Scientist: The target is a bacterial STAS domain-containing protein, possibly just one domain of it. Where does our 65-residue minibinder sit?

Target: MNYSYEAAGGSLLFRISGDLTMFNVSRLVEGITRAWGENSARQVVLYGDDVSLIDSAAFGMLIKAHAGLLEDGGRICFIGLRPHILSALQQLHLDETLRVYDSLAEASEDSLPLRPLNGGRGQRAIEL

Starting binder: PLFGLSEEEIRDLLPDDMEALILPSEGGYYLYIFREPFFKVVFIPKGTSKEETIKKIRKLVEELQ

Structure prediction before any mutation:
């Protein structure tokens, strides 16, 4: 699994290739966390067109990372997923949490700032 | 409190190796329960009773054990 990112227009644009699995997703999440802390951004966008597989453990880690960003007013979303990955996301009912768009314009126009309900604790309000 | 449940009440329903994450969505909430590396998810509609919510939490905990 390889990734790079750039900051553009209030978004952190991650381009990812290969498989996202329990063995490597933490490296991506660490990269997201570092990029988020180093930039003033409103969202993290993952370009998933070159991702061949996302296992369920990797989805779980991405949901946790997403929830952490919600506490800071951000979020994680996808631009492009291969059909079998999109189907898995939808079957797991994760597509309302990790939204998938066709373009950066669509991702930037969607107002999705649903704050976590455990938000009394700031940085960790969602983790029980 | 979510569905009449405090954070403490939710924590008390979970074994020590499990975490809960609750995210709002249209019409209700998604409840995630994690027991690394596994998780389960269920949707909880607005208006679900406290007792029914407890049942849903207990069911997911059972499925993860």
């Amino acid at each position: 699994m390889n990734y790079s990112y750039e900051a553009a227009g209030g978004s952190l644009l991650f381009r990812i290739s290969g498989d996202l699995t329990m063995f490597n997703v933490s490296r991506l999440v660490e990269g997201i966390t570092r990029a988020w802390g180093e930039n003033s951004a409103r969202q993290v966008v993952l370009y998933g067109d070159d991702v061949s597989l996302i296992d369920s453990a990797a989805f779980g880690m991405l949901i946790k990372a997403h929830a952490g960003l919600l506490e800071d007013g951000g979020r994680i979303c996808f631009i492009g997923l291969r059909p079998h990955i999109l189907s898995a996301l939808q079957q797991l009912h994760l597509d309302e949490t990790l939204r998938v768009y066709d373009s950066l314009a669509e991702a930037s126009e969607d107002s999705l700032p649903l704050r976590p309900l455990n938000g009394g604790r700031g940085q960790r309000a969602i983790e029980l | 409190p979510l569905f009449g449940l405090s954070e403490e009440e939710i924590r008390d329903l979970l074994p020590d190796d499990m975490e809960a994450l609750i995210l709002p969505s249209e019409g209700g909430y998604y409840l995630y329960i994690f027991r690394e590396p596994f998780f389960k998810v269920v949707f909880i509609p607005k208006g679900t009773s406290k007792e029914e919510t407890i049942k849903k939490i207990r069911k997911l905990v059972e499925e993860l054990q």

Colleague: Against a mostly helical face and the target's C-terminal tail. All structures and binding changes here are computed, with no measurement to confirm them.

Scientist: Take the binder substitutions L21K, F34L and E36Q. Leu21 rests on target Ala67, Phe34 on target Gly60 and Lys64, and Glu36 grazes target Met61. Is this variant a weaker or stronger partner?

Colleague: Far weaker, the prediction suggests, with no reliable placement on the target. Putting lysine on a nonpolar contact and shrinking Phe34 could both hurt.

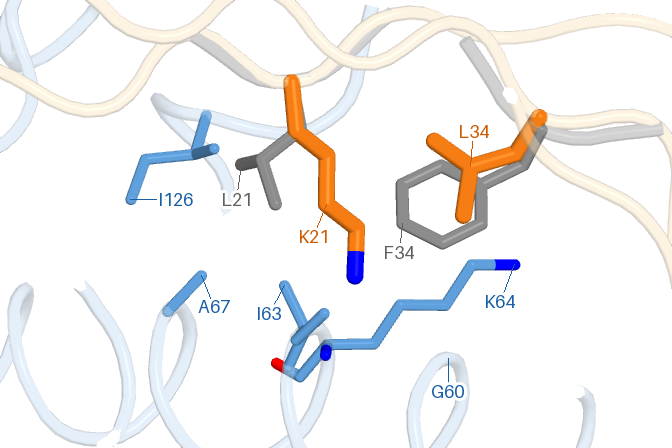
L21K and F34L overlaid on the earlier pose near target Gly60, Lys64 and Ala67, with old side chains gray, new ones orange and target residues blue. In every panel, a dashed line is a polar contact in that particular model; the description keeps to bonds found in a majority of the models.

Scientist: In Y29M with V41W, Tyr29 lies against target Leu117 and Val41 hardly reaches target Leu92. Which way does binding move?

Colleague: Downward, as modelled. Trp41 meets target Leu92 and His93 and hydrogen-bonds to the Leu92 backbone, but Met29 has no lasting contact. Those gains may not repay the loss, though neither substitution is isolated.

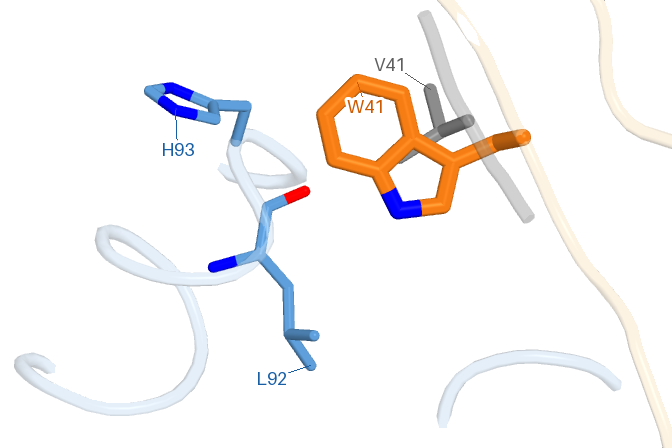
V41W beside target Leu92 and His93.

Scientist: Ile22 skims target Pro116, Leu117 and Ile126, and Glu36 skims target Met61. Do I22F and E36D weaken binding?

Colleague: No, predicted binding looks unaffected. Phe22 pairs backbones with target Leu117, and Asp36 forms a salt bridge with target Lys64. These contacts bring no evident gain, so we keep the starting design.

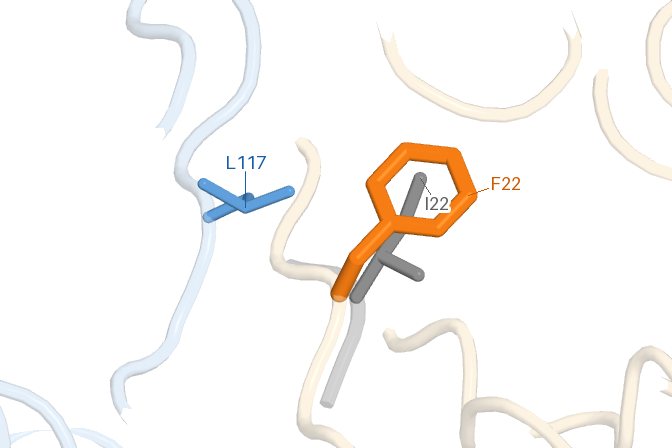
I22F beside target Leu117.

Scientist: Ala20 pairs backbones with target Leu128, Pro24 touches target Leu114 and Arg115, and Phe39 covers target Ser56, Gly60, Ile63 and Leu94. How's binding affected by A20L, P24Q and F39H?

Colleague: Negatively, by prediction, and the binder shifts. Leu20 loses the backbone pairing, while Gln24 hydrogen-bonds to target Arg124. His39 bonds to target Ser56 but leaves Ile63 and Leu94, perhaps a poor trade of hydrophobic packing for polar contacts.

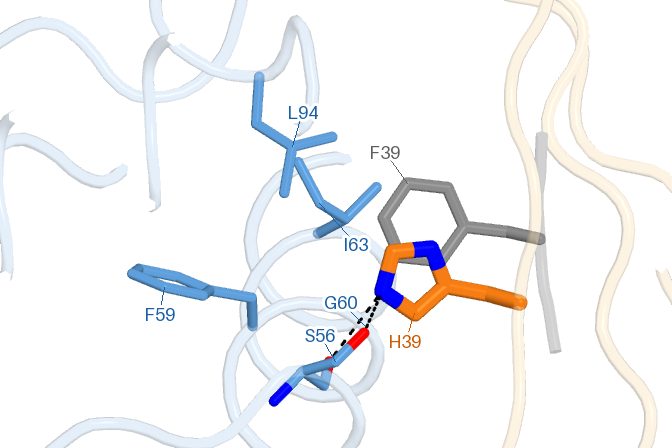
F39H among target Ser56, Gly60, Ile63 and Leu94.

Scientist: Leu21 sits on target Ala67, Glu26 brushes target Glu96, and Phe39 covers that hydrophobic patch. Does the L21E, E26D, F39R variant gain or lose affinity?

Colleague: It is expected to lose a great deal, and no dependable pose emerges. Charges at positions 21 and 39 would probably be costly to bury against nonpolar surface.

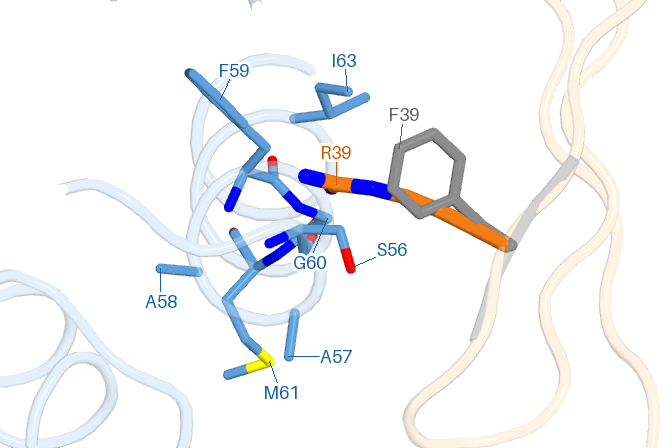
F39R overlaid on the earlier pose near target Ser56, Gly60 and Ile63.

Scientist: Leu2 grazes target Leu117, Glu19 forms a salt bridge with target Lys64, and Val42 has no regular contact. Do L2F, E19F and V42I make a weaker or stronger partner?

Colleague: Weaker, it appears from the model. Phe2 and Phe19 only brush the target, Ile42 adds no contact, and Phe39 leaves target Ile63. Losing the salt bridge is a plausible cause.

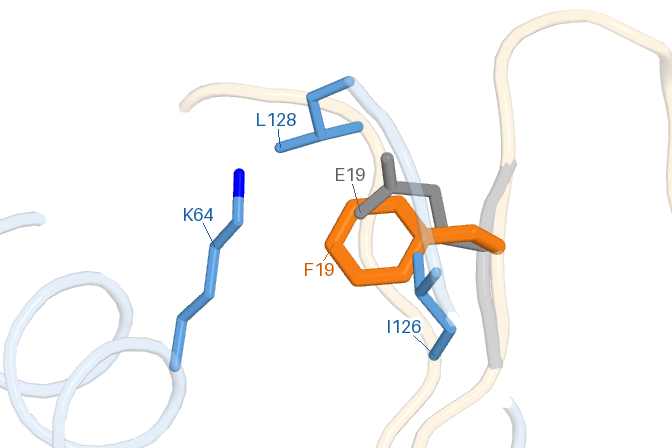
E19F near target Lys64, Ile126 and Leu128.

Scientist: Glu7 touches target Leu128, Ile22 skims the tail, and Glu26 skims target Glu96. What direction does binding take with E7T, I22V and E26R?

Colleague: Downward: computed binding deteriorates. Thr7 keeps its contact, Val22 pairs backbones with target Ile126, and Arg26 still hardly reaches Glu96. The contacts don't explain the drop.

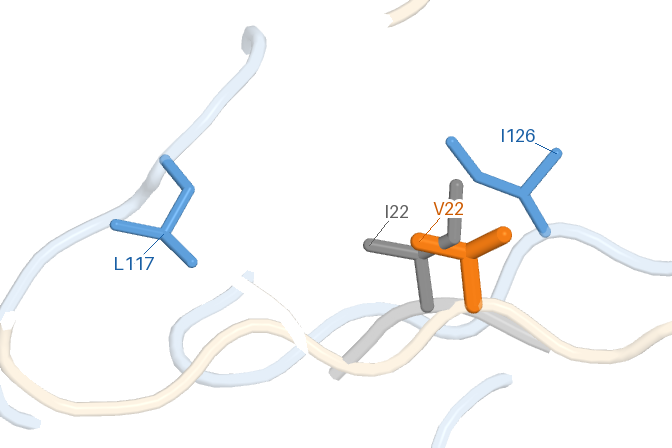
I22V near target Leu117 and Ile126.

Scientist: Leu2 and Val41 lightly touch target Leu117 and Leu92 respectively, and Leu21 rests on target Ala67. Do L2V, L21F and V41R weaken binding?

Colleague: Yes, severely in the prediction, which finds no convincing pose. Phe21 may be too bulky, or Arg41 may suit its leucine neighbour poorly. Every Leu21 replacement so far has fared badly, though always alongside other substitutions.

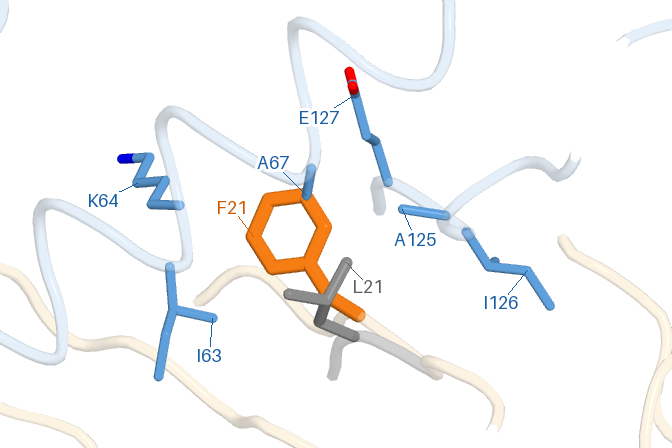
L21F near target Lys64, Ala67 and Ile126.

Scientist: Glu7 lies on target Leu128 and Tyr29 on target Leu117. How's binding affected by E7R and Y29H?

Colleague: It isn't, really, as modelled. Arg7 keeps the contact despite the reversed charge. His29 loses its contact, while binder Leu21 and Leu23 pick up packing. Tyr29 thus seems dispensable here, but the starting design stays.

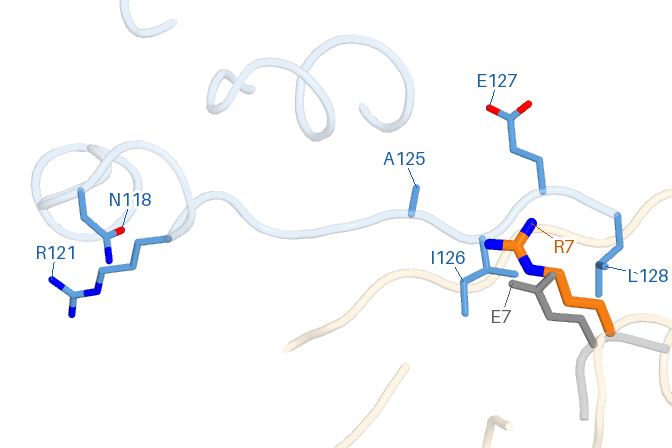
E7R near target Ile126, Glu127 and Leu128.

Scientist: Leu23 just reaches target His66, Ala67, Leu70 and Thr97, and Pro24 rests on target Leu114 and Arg115. Does L23F with P24S gain or lose affinity?

Colleague: It gains predicted affinity and becomes the best design so far. Phe23 settles against the residues leucine only grazed, plus target Ile63 and Ala125. Ser24 hydrogen-bonds to the target backbone at Gly122 and Arg124. The larger ring probably fills the space better, though serine may contribute too.

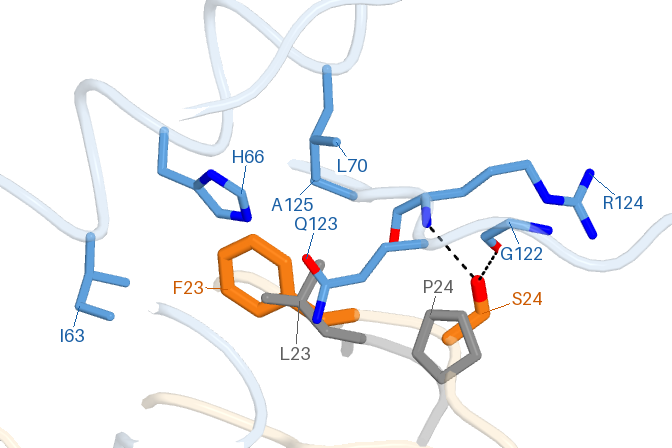
L23F and P24S among target Ile63, His66, Leu70, Gly122 and Arg124.

Scientist: In that design, Phe34 covers target Gly60, Ile63 and Lys64, and Phe39 covers target Ser56, Gly60 and Leu94. Is F34A with F39W a weaker or stronger partner?

Colleague: Much weaker, the model indicates. Trp39 keeps the packing and hydrogen-bonds to target Ser56, but Ala34 loses touch, and binder Tyr32 loses target Leu94 and its hydrogen bond to Thr97. Glycine leaves room on a helix surface for a ring, which alanine probably cannot fill.

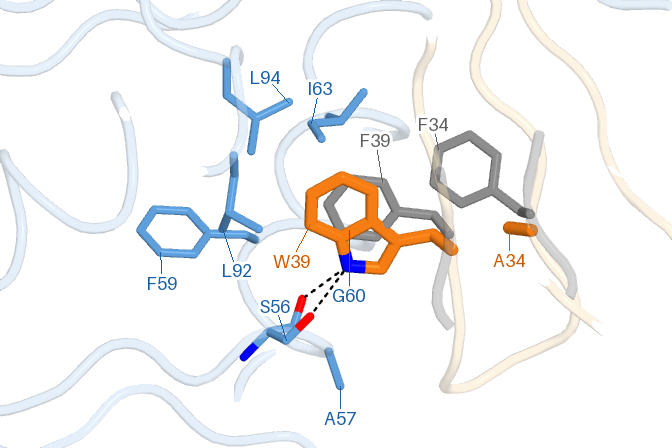
F34A and F39W near target Ser56, Gly60, Ile63 and Leu94.

Scientist: Phe23 lies against the target helices, Ser24 bonds to the tail, and Tyr30 touches target Glu96. Which way does binding go with F23M, S24M and Y30W?

Colleague: Downward, in the prediction. Trp30 meets target His93 and hydrogen-bonds to Glu96, and Met24 retains only the backbone pairing of serine's bonds. Met23 gives up target Ile63, His66 and Ala67, suggesting that a flexible chain replaces the ring poorly.

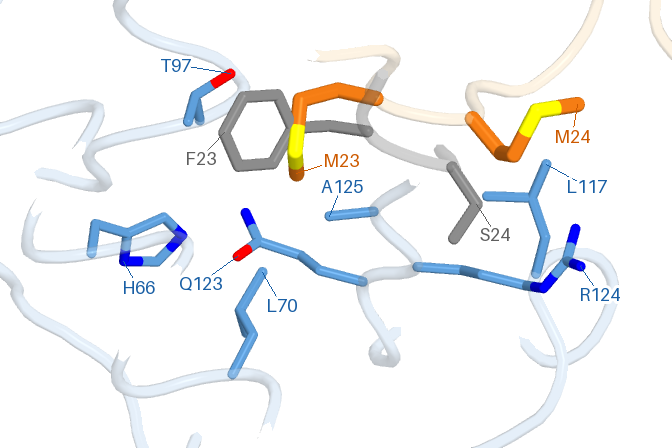
F23M and S24M near target Leu70, Thr97, Arg124 and Ala125.

Scientist: Glu19 bridges to target Lys64 but sits near the like-charged Glu127, while Phe23 spans target Ile63 to Leu70 and Thr97. Do E19W and F23L weaken binding?

Colleague: Yes, the predicted loss is large. Trp19 lies against Lys64 and Glu127 without a salt bridge, and Leu23 holds only target Thr97 and Ala125. The lost charge pairing and packing likely outweigh any relief from repulsion.

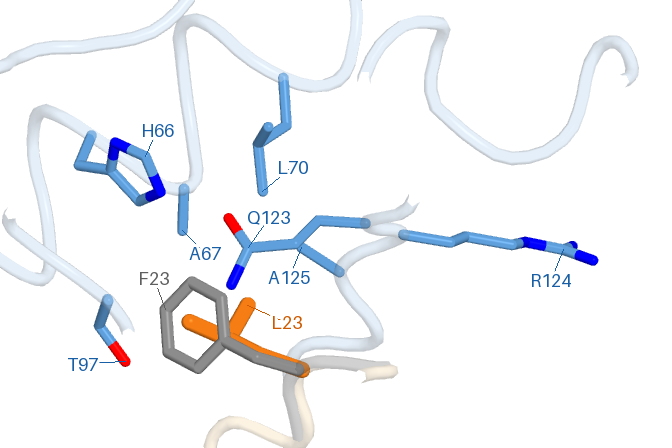
F23L near target His66, Ala67, Leu70, Thr97 and Ala125.

Scientist: Pro1 and Glu36 make no persistent contact, and Ser24 bonds to target Gly122 and Arg124. How's binding affected by P1S, S24P and E36D?

Colleague: Positively, as computed, making this the best design so far. The binder shifts, Ser1 and Pro24 have no stable contacts, and Asp36 bridges to target Lys64. That bridge may help, although it appeared earlier without a gain. Serine's hydrogen bonds seem unnecessary.

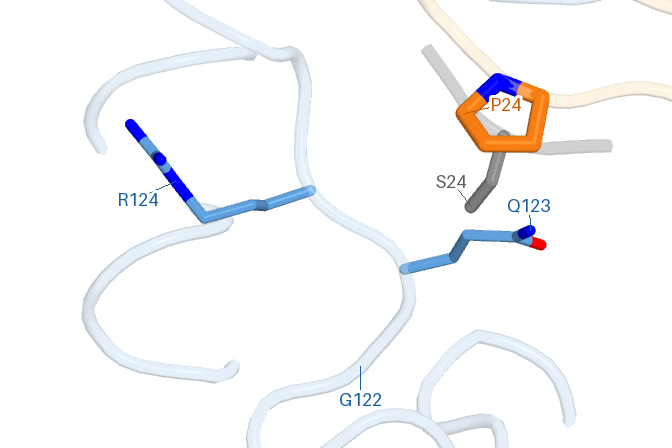
S24P near target Gly122, Gln123 and Arg124.

Scientist: Now Phe23 touches target Ile63, His66, Ala67, Leu70 and Thr97, and Val41 grazes target Leu92 and Leu94. Does F23L with V41M gain or lose affinity?

Colleague: It loses predicted affinity. Met41 reaches target His93, but Leu23 touches only target Thr97 and Pro116, and binder Leu21 leaves target Lys64. Again, phenylalanine seems to cover the helix better.

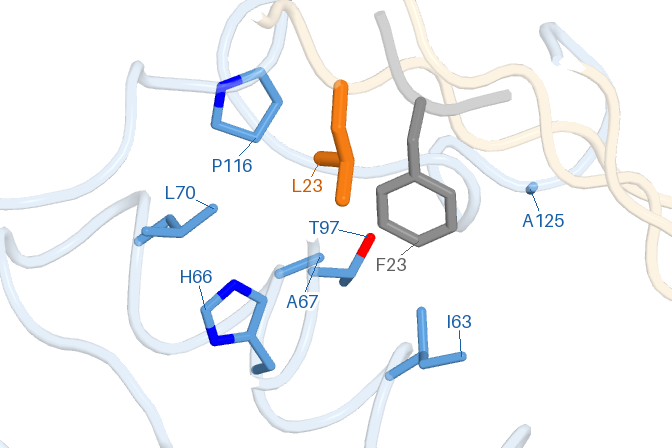
F23L near target Ile63, Ala67, Thr97 and Pro116.

Scientist: Ile22 and Thr48 lack consistent contacts, and Phe34 covers target Gly60, Ile63 and Lys64. Do I22F, F34Y and T48S make a weaker or stronger partner?

Colleague: Stronger, it appears from the prediction, so this is the best design so far. The pose moves: Phe22 rests on target Leu117 and pairs backbones with it, while Ser48 stays clear. Tyr34 keeps its ring on target Gly60 and Lys64 and hydrogen-bonds to the Gly60 backbone. Either aromatic could help, though I22F was previously part of a neutral variant.

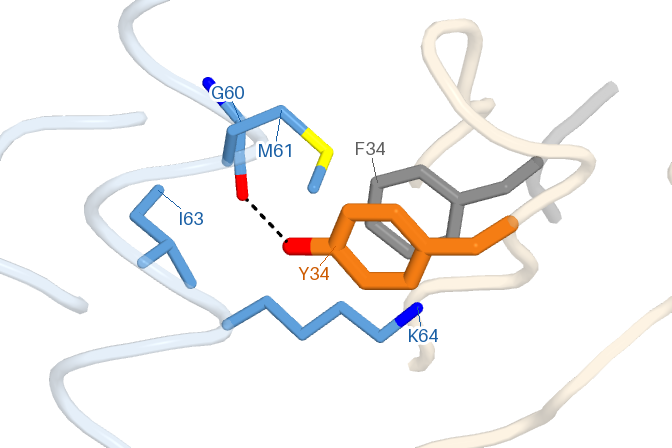
F34Y beside target Gly60, Met61, Ile63 and Lys64.

Scientist: Leu2 and Phe22 both rest on target Leu117, and Tyr30 on target His93 and Glu96. Where does binding go with L2E, F22R and Y30E?

Colleague: Sharply downward in the model, with no trustworthy pose. Charges replace the hydrophobic partners of Leu117, and Glu30 would probably repel target Glu96.

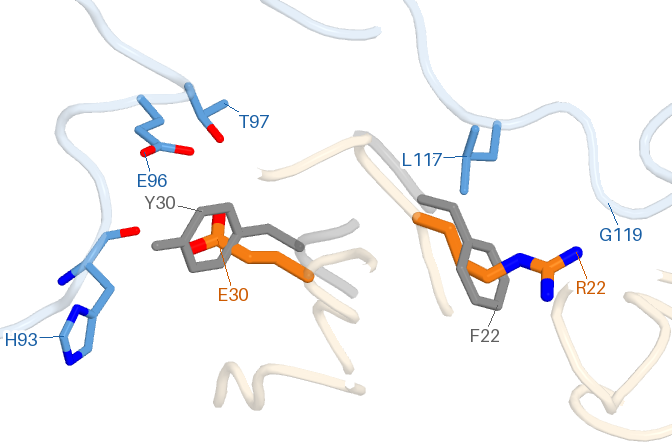
F22R and Y30E overlaid on the earlier pose near target His93, Glu96 and Leu117.

Scientist: Which design is best overall?

Colleague: The one carrying P1S, I22F, L23F, F34Y, E36D and T48S, with Pro24 restored. It is predicted to bind far better than the start, through a confidently modelled interface.

Final binder: SLFGLSEEEIRDLLPDDMEALFFPSEGGYYLYIYRDPFFKVVFIPKGSSKEETIKKIRKLVEELQ

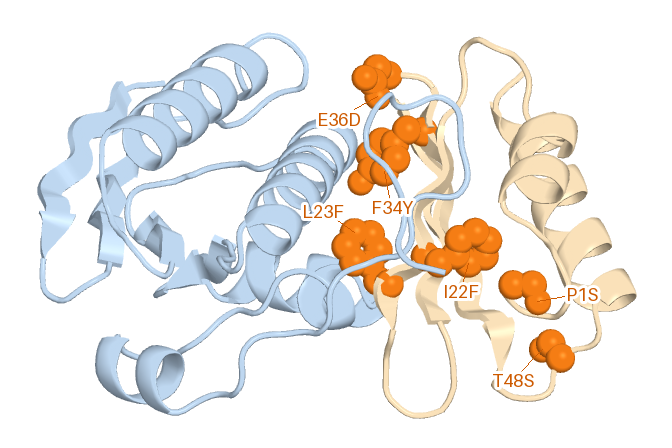
The final complex, with the target pale blue, the binder pale orange and side chains that differ from the start as orange spheres.

Scientist: What does this target want from a binder?

Colleague: The predictions favor aromatic rings against its helices: binder Phe23 on Ile63, Ala67 and Thr97, Tyr32 on Ile63, Leu94 and Thr97, Tyr34 on Gly60 and Lys64, and Phe39 on Ser56, Gly60 and Leu94. Both tyrosines add hydrogen bonds. Acidic side chains at binder positions 19 and 36 pair with target Lys64. Along the tail, binder Ala20 and Phe22 bond to the backbone of target Gly119 and Leu117, with Leu2 and Phe22 giving Leu117 hydrophobic cover.

Since substitutions came in groups, individual roles remain inferences. Still, the predictions favor keeping Leu21 and Glu19, and avoiding smaller side chains at 23 and 34, charges on the hydrophobic contacts, and hydrogen bonds gained at the expense of packing.